Q: What surface does this minibinder cover on its target, a DNA primase/polymerase bifunctional N-terminal domain-containing protein from Streptomycetaceae?

The target sequence is: MDTRPRAPRPTRSPSPHPAVRVSPAGADWLASASPFPRSVLALWADSPRSPLVLPCGTAFDVIGVPALFGRRMLDRLWSAGPGSGPVAAQQGRLLLFAAPGTAQRLPALLRWEEWAEAVPPLLCLGTGDAVTVPAPLPPDETEPTPPSCRWVVAPDVRRPWLPGPDVLLWACVRTARAGLKHTDFLSTGSGC

The starting binder is: MTEAEDHAYAVAWLRRNGYKMVRPPIVRPLIDHEPRRVLFATAWFRDARGNERARIFQVSKELP

Modelled complex:
Amino acid sequence: MDTRPRAPRPTRSPSPHPAVRVSPAGADWLASASPFPRSVLALWADSPRSPLVLPCGTAFDVIGVPALFGRRMLDRLWSAGPGSGPVAAQQGRLLLFAAPGTAQRLPALLRWEEWAEAVPPLLCLGTGDAVTVPAPLPPDETEPTPPSCRWVVAPDVRRPWLPGPDVLLWACVRTARAGLKHTDFLSTGSGC
Amino acid sequence: MTEAEDHAYAVAWLRRNGYKMVRPPIVRPLIDHEPRRVLFATAWFRDARGNERARIFQVSKELP
Repeated sequence: MDTRPRAPRPTRSPSPHPAVRVSPAGADWLASASPFPRSVLALWADSPRSPLVLPCGTAFDVIGVPALFGRRMLDRLWSAGPGSGPVAAQQGRLLLFAAPGTAQRLPALLRWEEWAEAVPPLLCLGTGDAVTVPAPLPPDETEPTPPSCRWVVAPDVRRPWLPGPDVLLWACVRTARAGLKHTDFLSTGSGC
Repeated sequence: MTEAEDHAYAVAWLRRNGYKMVRPPIVRPLIDHEPRRVLFATAWFRDARGNERARIFQVSKELP
């Protein structure tokens, strides 16, 4: 059950294991998304458990996927692929942090895929968009309600590796295809 | 008080520029630019598929 294959062998992965806490270097990277990174860090120094909204398009793009599909994508990225970049969970979605430009490129590439219709709708956030990122510190354990967003894979280095459109396309298609195989036996006799 | 004035300024600016927000923006000043105030306004909009998307605006507040 928890005997996961070893961490994905990276092509350009900065870490073999997912981080669970945002390091100071990871916070610096997140802040670098803003044209005013010192202001971001100052806000977090005052309120380290508060999420902030950061612009996409410079330090990262974000690809939002439904949580169940996203979990399966993440498992595949780590078991058979190069791993992932940072990942947050938010309101029924996983937010996959990706190389800048991915939000535009991924949907364009997906249109040409045989299995495109099996991929659920993606929320692609790039230049001009912003995203709420989880706070660097986890919620206080005395809090009665968990926060609306959390890190699943926290940034822990100043320049984390970020998957590009090719890696995420591979993960989307392979995950969607595996889901169709699960249901394909029901439609085999009628698919003609 | 000053926060309320900044918020009102940013809301007016966004509306004047044709933006139709789905909820009140969050507005913060950038104090490094005295005497000329610069505000960061985070605003939410609905895209064609019904998803809320955030955008961040840099709004220069003209001082008297």

A: It covers a loop and helix spanning target Pro35 to Leu43, a strand from Leu52 to Pro55, and a region including Arg93, Leu123 to Leu125, and Gly128 to Ala130. Every structure and binding outcome here comes from computation, not experiment.

Q: Call the best design so far the parent sequence. How does it compare with a variant swapping leucine 30 to methionine, arginine 55 to alanine and isoleucine 56 to valine?

A: The variant ranks far lower. In the parent, binder Leu30 rests against target Phe36, Arg55 grazes target Gly128 and Ala130, and Ile56 nestles among target Val53, Leu54, Pro55 and Ala130. Valine may underfill that site, but the variant has no reliable pose to show it.

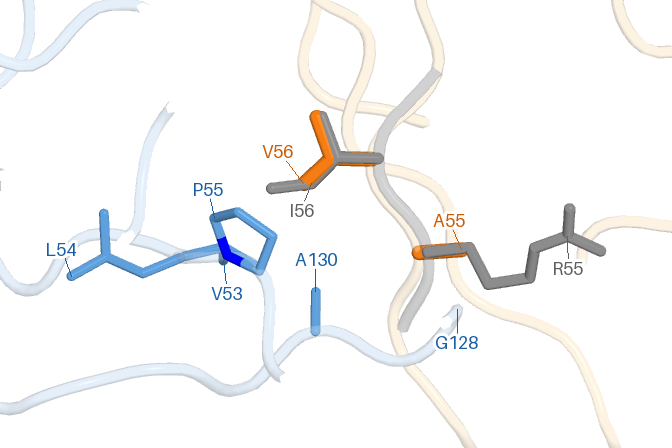
Isoleucine 56 to valine and arginine 55 to alanine are overlaid on the parent pose, with old side chains gray, new ones orange, and target Val53, Leu54, Pro55, Gly128 and Ala130 blue. Throughout, dashed lines are the polar contacts of just the one model drawn; some don't hold up in repeat predictions, and the text doesn't count them.

Q: What about alanine 54 to methionine?

A: Predicted affinity decreases sharply. Ala54, on the binder's third strand, lies against target Ala130, and their backbones share a hydrogen bond. The new placement is uncertain, but such close pairing probably leaves little room for a long side chain.

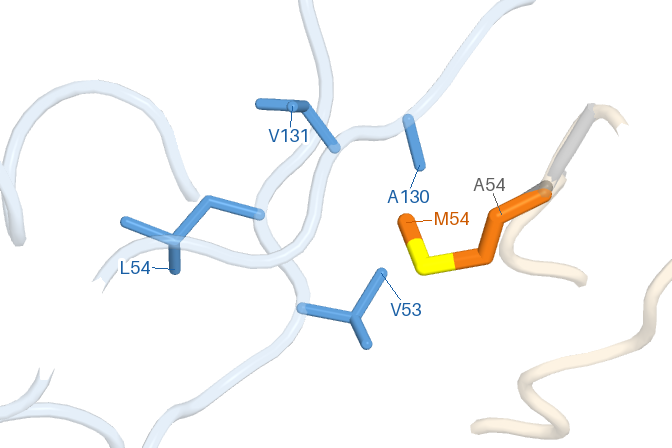
Alanine 54 to methionine is overlaid on the parent pose near target Val53 and Ala130.

Q: And histidine 33 to valine, arginine 49 to tyrosine and isoleucine 56 to phenylalanine?

A: This variant scores far below the parent. Binder His33 and Arg49 sit in loops that only brush the target. Crowding at the closely packed position 56 is therefore a plausible cause, though the new contacts are unresolved.

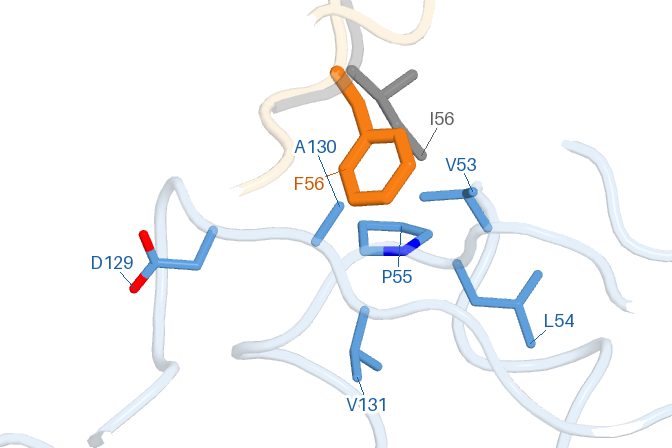
Isoleucine 56 to phenylalanine appears on the parent pose beside target Val53, Pro55 and Ala130.

Q: How do phenylalanine 40 to tyrosine, arginine 55 to leucine and isoleucine 56 to valine fare?

A: Together they are predicted to diminish binding greatly. Phe40, on the binder's second strand, meets target Phe36 in the parent. Adding a hydroxyl there while trimming Ile56 alters two hydrophobic contacts, and the doubtful pose cannot distinguish their effects.

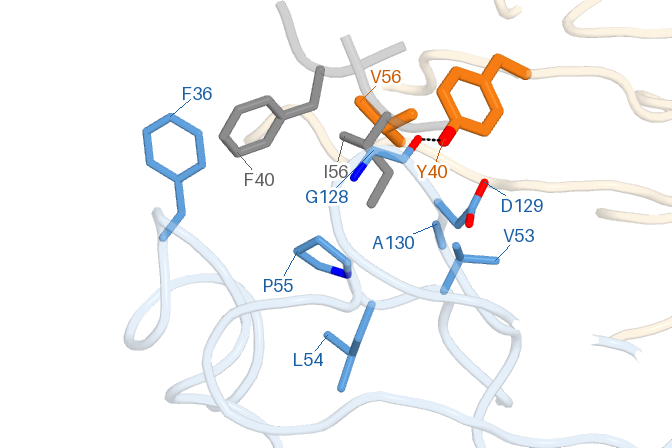
Isoleucine 56 to valine and phenylalanine 40 to tyrosine are shown with target Phe36, Val53 and Ala130.

Q: What follows from threonine 42 to phenylalanine, arginine 49 to isoleucine and arginine 55 to valine?

A: This is expected to be a weaker binder. Binder Thr42, also on the second strand, touches target Val53. A ring may fit poorly there, but three swaps and an unsettled pose leave the cause open.

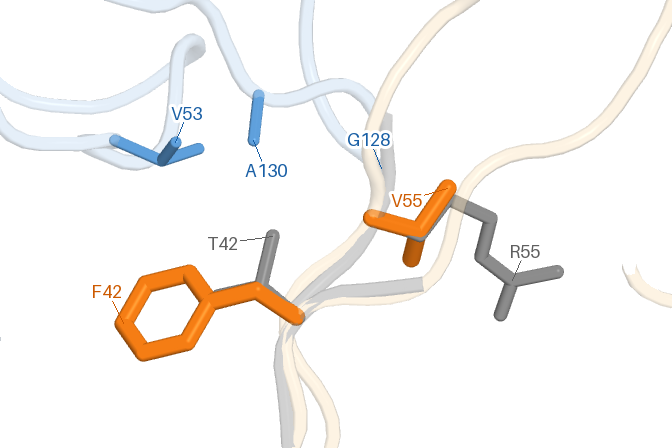
Threonine 42 to phenylalanine and arginine 55 to valine are superimposed on the parent pose near target Val53, Gly128 and Ala130.

Q: What does isoleucine 56 to leucine do alone?

A: It ranks much lower, with no dependable pose. Leucine matches isoleucine in size but branches farther from the backbone and favors strands less. The target patch around Val53 and Pro55 seems to need a particular shape as well as hydrophobicity.

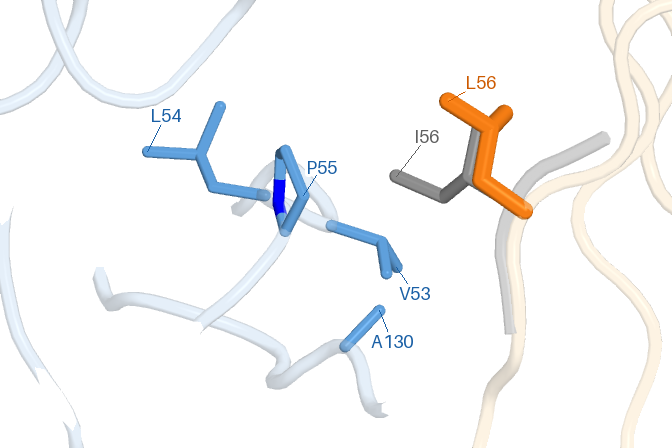
Isoleucine 56 to leucine is drawn on the parent pose among target Val53, Leu54, Pro55 and Ala130.

Q: And arginine 53 to proline?

A: Predicted affinity decreases steeply. Binder Arg53 forms a salt bridge with target Asp129, hydrogen bonds to the Cys124 backbone and leans on Leu125. The variant cannot be placed reliably; proline lacks that charge and reach, and may also distort the third strand.

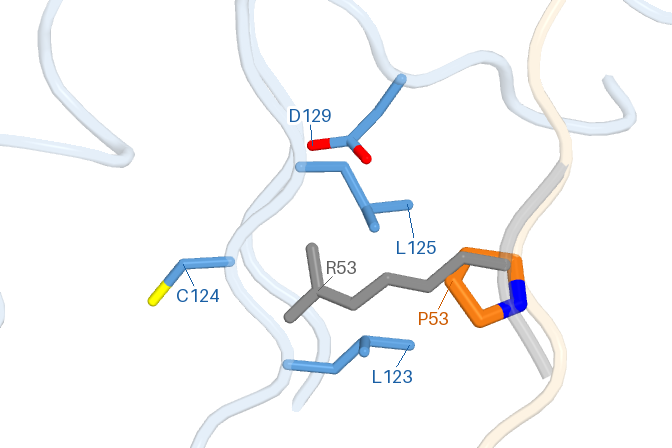
Arginine 53 to proline is overlaid on the parent pose beside target Cys124, Leu125 and Asp129.

Q: How about histidine 33 to alanine, phenylalanine 40 to valine and isoleucine 56 to valine?

A: The combination scores well below the parent. It shrinks two side chains near target Phe36 and one against target Val53 and Pro55. No trustworthy pose emerges, and the loss cannot be assigned to one swap.

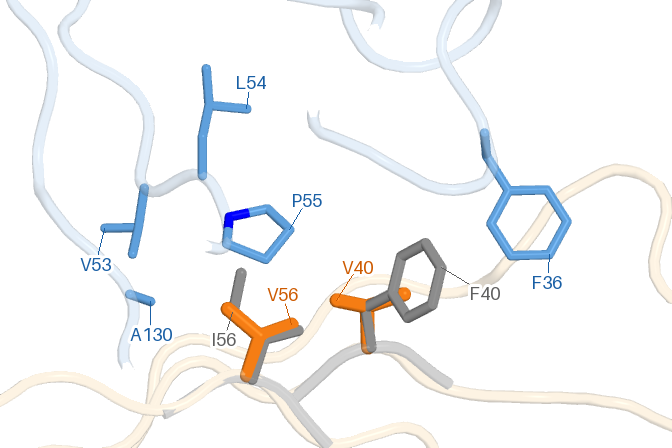
Isoleucine 56 to valine and phenylalanine 40 to valine appear on the parent pose with target Phe36, Val53 and Pro55.

Q: What happens with aspartate 47 to phenylalanine?

A: It is expected to be a much weaker binder. Asp47, on the binder's second strand, only skims target Leu123, and the variant's placement is unclear, so contacts do not explain this result.

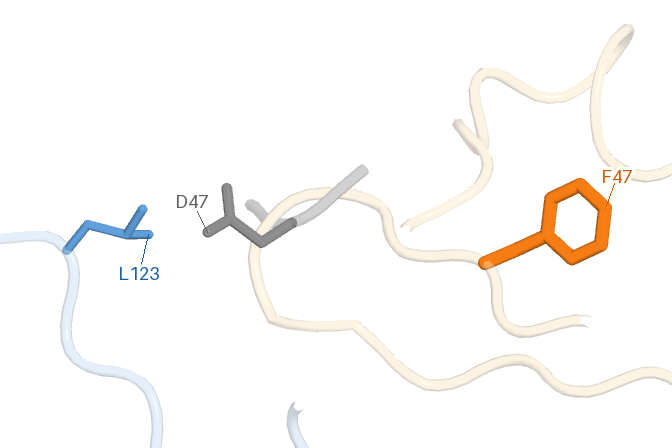
Aspartate 47 to phenylalanine is laid onto the parent pose near target Leu123.

Q: And arginine 49 to threonine, alanine 54 to leucine and glutamine 58 to arginine?

A: That variant ranks far lower. Binder Arg49 and Gln58 hardly reach the target, whereas Ala54 sits snugly against target Ala130. Crowding would fit the methionine result at 54, although no firm pose confirms it.

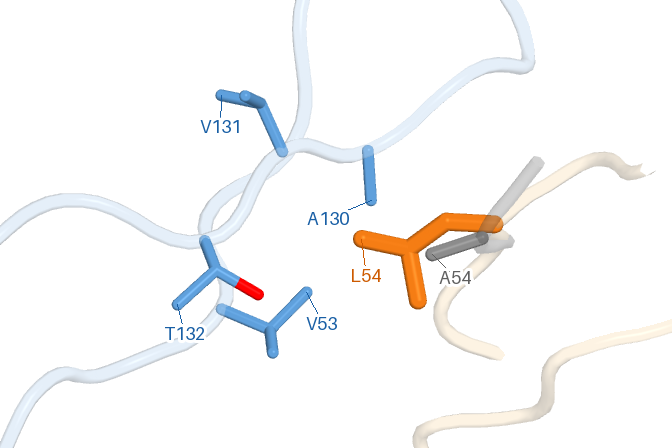
Alanine 54 to leucine appears on the parent pose near target Val53, Ala130 and Val131.

Q: What if those swaps are arginine 49 to glutamine, alanine 54 to threonine and glutamine 58 to leucine?

A: Predicted affinity again decreases greatly, and the pose is uncertain. Even threonine may be too bulky beside target Ala130, though the other swaps, including the leucine near target Phe36, could contribute.

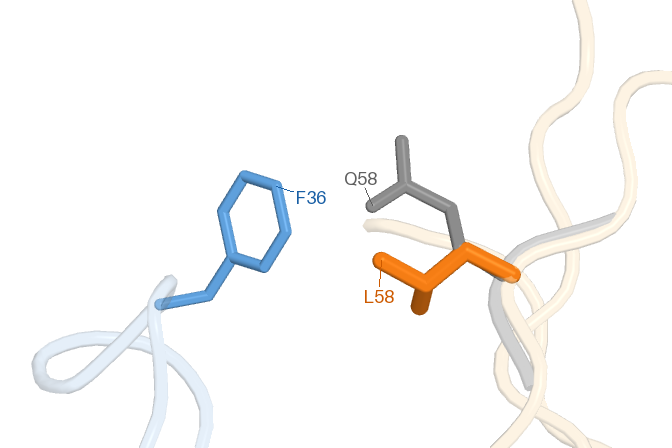
Glutamine 58 to leucine is overlaid on the parent pose beside target Phe36.

Q: How do leucine 30 to methionine, histidine 33 to alanine and arginine 49 to tyrosine fare?

A: They are predicted to boost binding, and this variant becomes the parent sequence. Met30, on the binder's first strand, keeps the contact with target Phe36 and adds Ser39. Ala33 settles against Phe36, which histidine only grazes, while Tyr49 makes no lasting contact.

Nearby, binder Ile31 gains packing and a backbone hydrogen bond with target Ser39, and binder Asp32 meets Phe36, although binder Arg53 loses target Leu125. Flexible methionine and small alanine may let this stretch sit closer, but no swap is isolated.

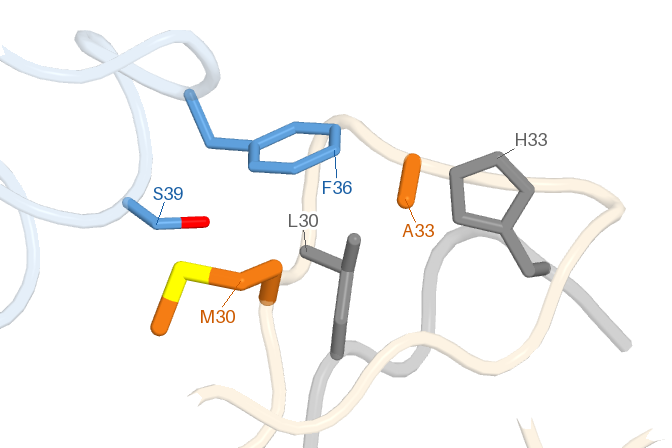
Leucine 30 to methionine and histidine 33 to alanine are shown with target Phe36 and Ser39.

Q: From that parent, what does valine 38 to methionine do?

A: It scores far below the parent. Binder Val38 presses on target Phe36, whereas methionine finds no steady partner. Binder Met30 also loses target Ser39, and binder Phe40 loses target Pro35. Compact, branched valine may brace the second strand against this loop.

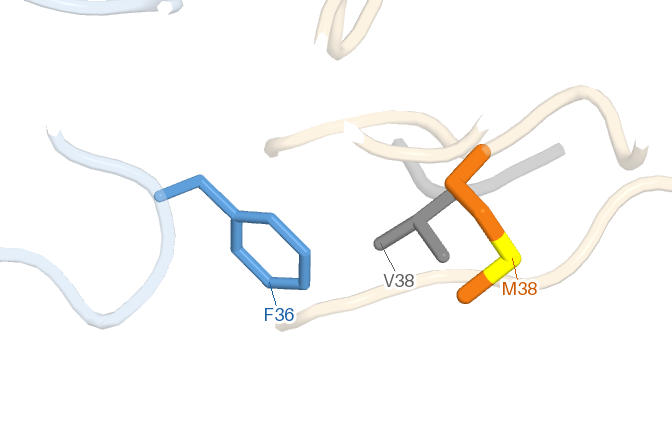
Valine 38 to methionine is shown beside target Phe36.

Q: And phenylalanine 40 to valine alone?

A: Predicted affinity increases greatly, and the swap joins the parent sequence. Phenylalanine touches target Pro35 and Phe36; valine keeps only Phe36, while binder Met30 now reaches target Leu43. Binder Ile31 loses its packing against target Ser39, and binder Asp32 loses packing against target Arg38 and a hydrogen bond to its backbone.

A smaller, strand-favoring residue may seat the binder better despite those losses. The same swap appears in the earlier low-ranking variant with valine at 56, showing how a combination can hide a useful change.

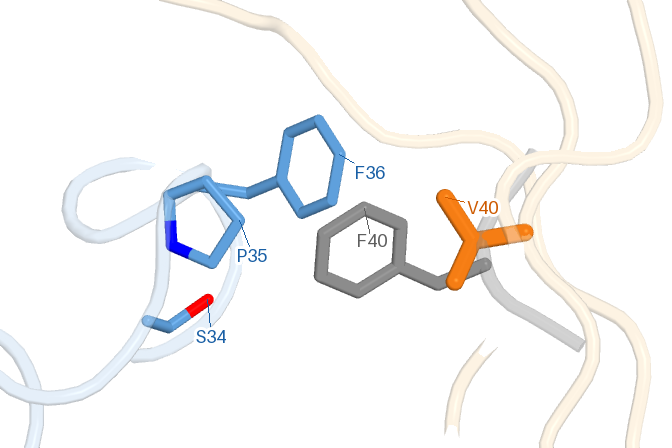
Phenylalanine 40 to valine is shown with target Ser34, Pro35 and Phe36.

Q: What about valine 38 to phenylalanine, asparagine 51 to glutamine and alanine 54 to arginine?

A: This is expected to be a far weaker binder, with no clear pose. Binder Asn51, on the third strand, hydrogen bonds to target Arg93 and rests on Leu123. Lengthening it could spoil that geometry, while the other swaps may crowd target Phe36 and Ala130.

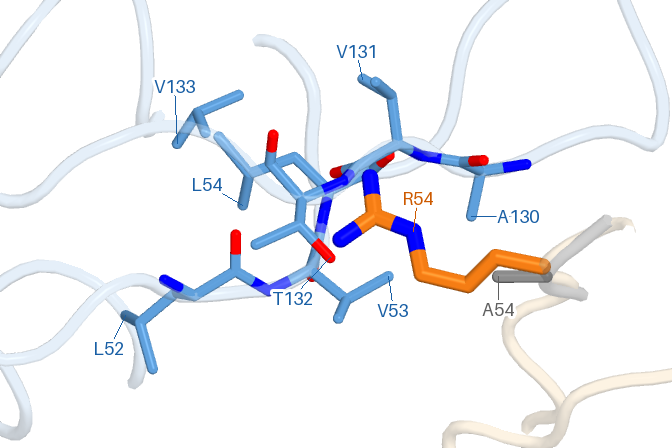
Alanine 54 to arginine is laid onto the parent pose near target Val53, Ala130 and Thr132.

Q: And aspartate 32 to tryptophan, alanine 33 to glutamine and asparagine 51 to tyrosine?

A: The variant ranks much lower. In this parent, binder Asp32 touches target Phe36 and makes a backbone hydrogen bond to Arg38, while binder Ala33 no longer holds a steady contact. Large rings at 32 and 51 may disturb both hydrogen-bonding sites, though the new arrangement is unresolved.

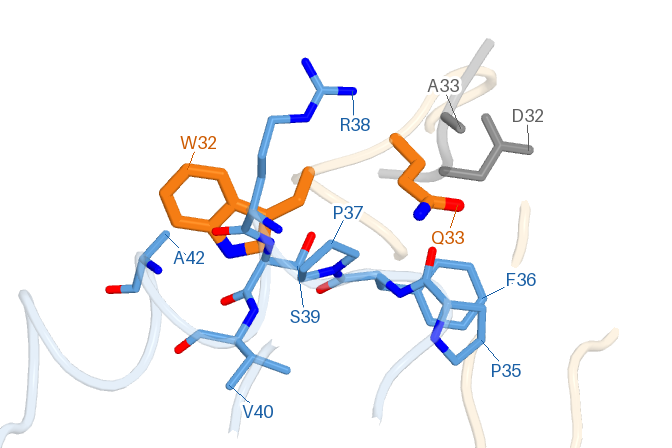
Aspartate 32 to tryptophan and alanine 33 to glutamine appear on the parent pose near target Phe36, Arg38 and Ser39.

Q: What comes of arginine 28 to phenylalanine, asparagine 51 to tyrosine and glutamine 58 to methionine?

A: They are predicted to diminish binding sharply. Binder Phe28 keeps arginine's contact with target Leu43, Met58 gains packing against target Pro35 and Phe36, and binder Ile31 and Asp32 recover their lost contacts. However, Tyr51 loses target Arg93 and Leu123, and Met30 loses Leu43. Those losses may outweigh the added packing.

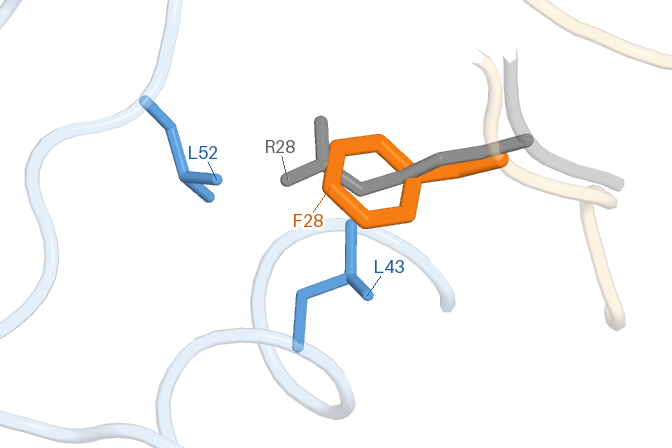
Arginine 28 to phenylalanine is shown with target Leu43 and Leu52.

Q: How about methionine 30 to leucine, arginine 55 to leucine and isoleucine 56 to glutamine?

A: This variant scores far below the parent and lacks a convincing pose. Leucine may not span target Phe36, Ser39 and Leu43 as methionine does, and glutamine brings a polar amide to the hydrophobic patch around target Val53.

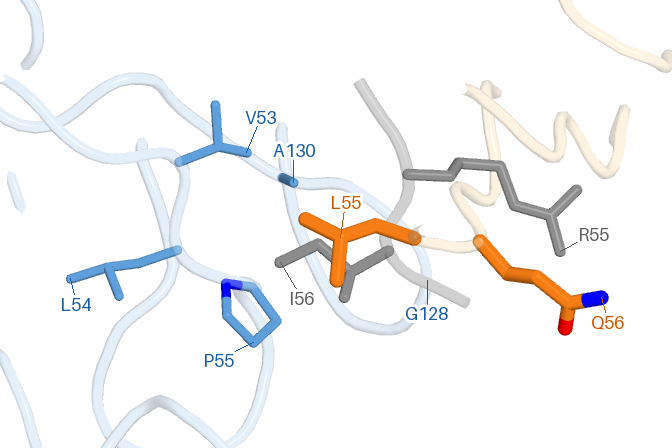
Isoleucine 56 to glutamine and arginine 55 to leucine are shown with target Val53, Pro55, Gly128 and Ala130.

Q: Which design ranks highest overall?

A: The one combining leucine 30 to methionine, histidine 33 to alanine, phenylalanine 40 to valine and arginine 49 to tyrosine. It is expected to be a much stronger binder than the start, and its interface is confidently modelled.

Its sequence is: MTEAEDHAYAVAWLRRNGYKMVRPPIVRPMIDAEPRRVLVATAWFRDAYGNERARIFQVSKELP

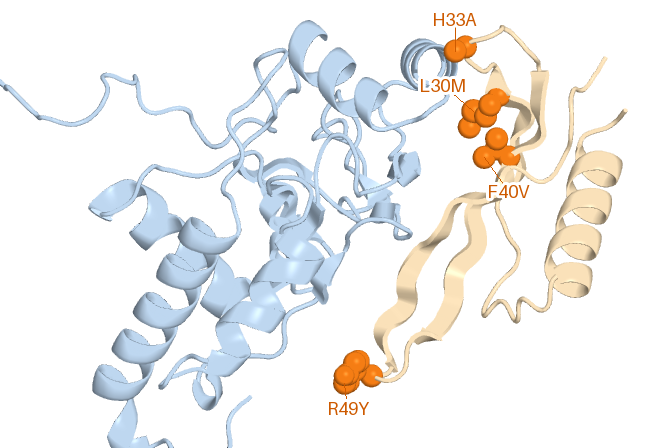
The final complex shows the target in pale blue and the binder in pale orange, with side chains that differ from the start as orange spheres.

Q: What does this target want from a binder?

A: Around target Phe36, the predictions favor compact valines at binder positions 38 and 40. Flexible Met30 extends toward the target helix, where binder Arg28 meets Leu43 and the backbones of binder Ile31 and Asp32 supply hydrogen bonds.

Along the third strand, they favor small Ala54 paired with target Ala130, and branched, hydrophobic Ile56 against target Val53 to Pro55, with binder Thr42 and Trp44 also covering Val53. The polar anchors are binder Arg53, reaching target Cys124 and Asp129, and binder Asn51, meeting target Arg93, although Asn51 changes only in combinations.

The predictions argue against bulk at 54, methionine at 38, phenylalanine at 40 or 47, proline at 53, and even a change as mild as leucine at 56. Close fit appears to matter more here than extra hydrophobic surface.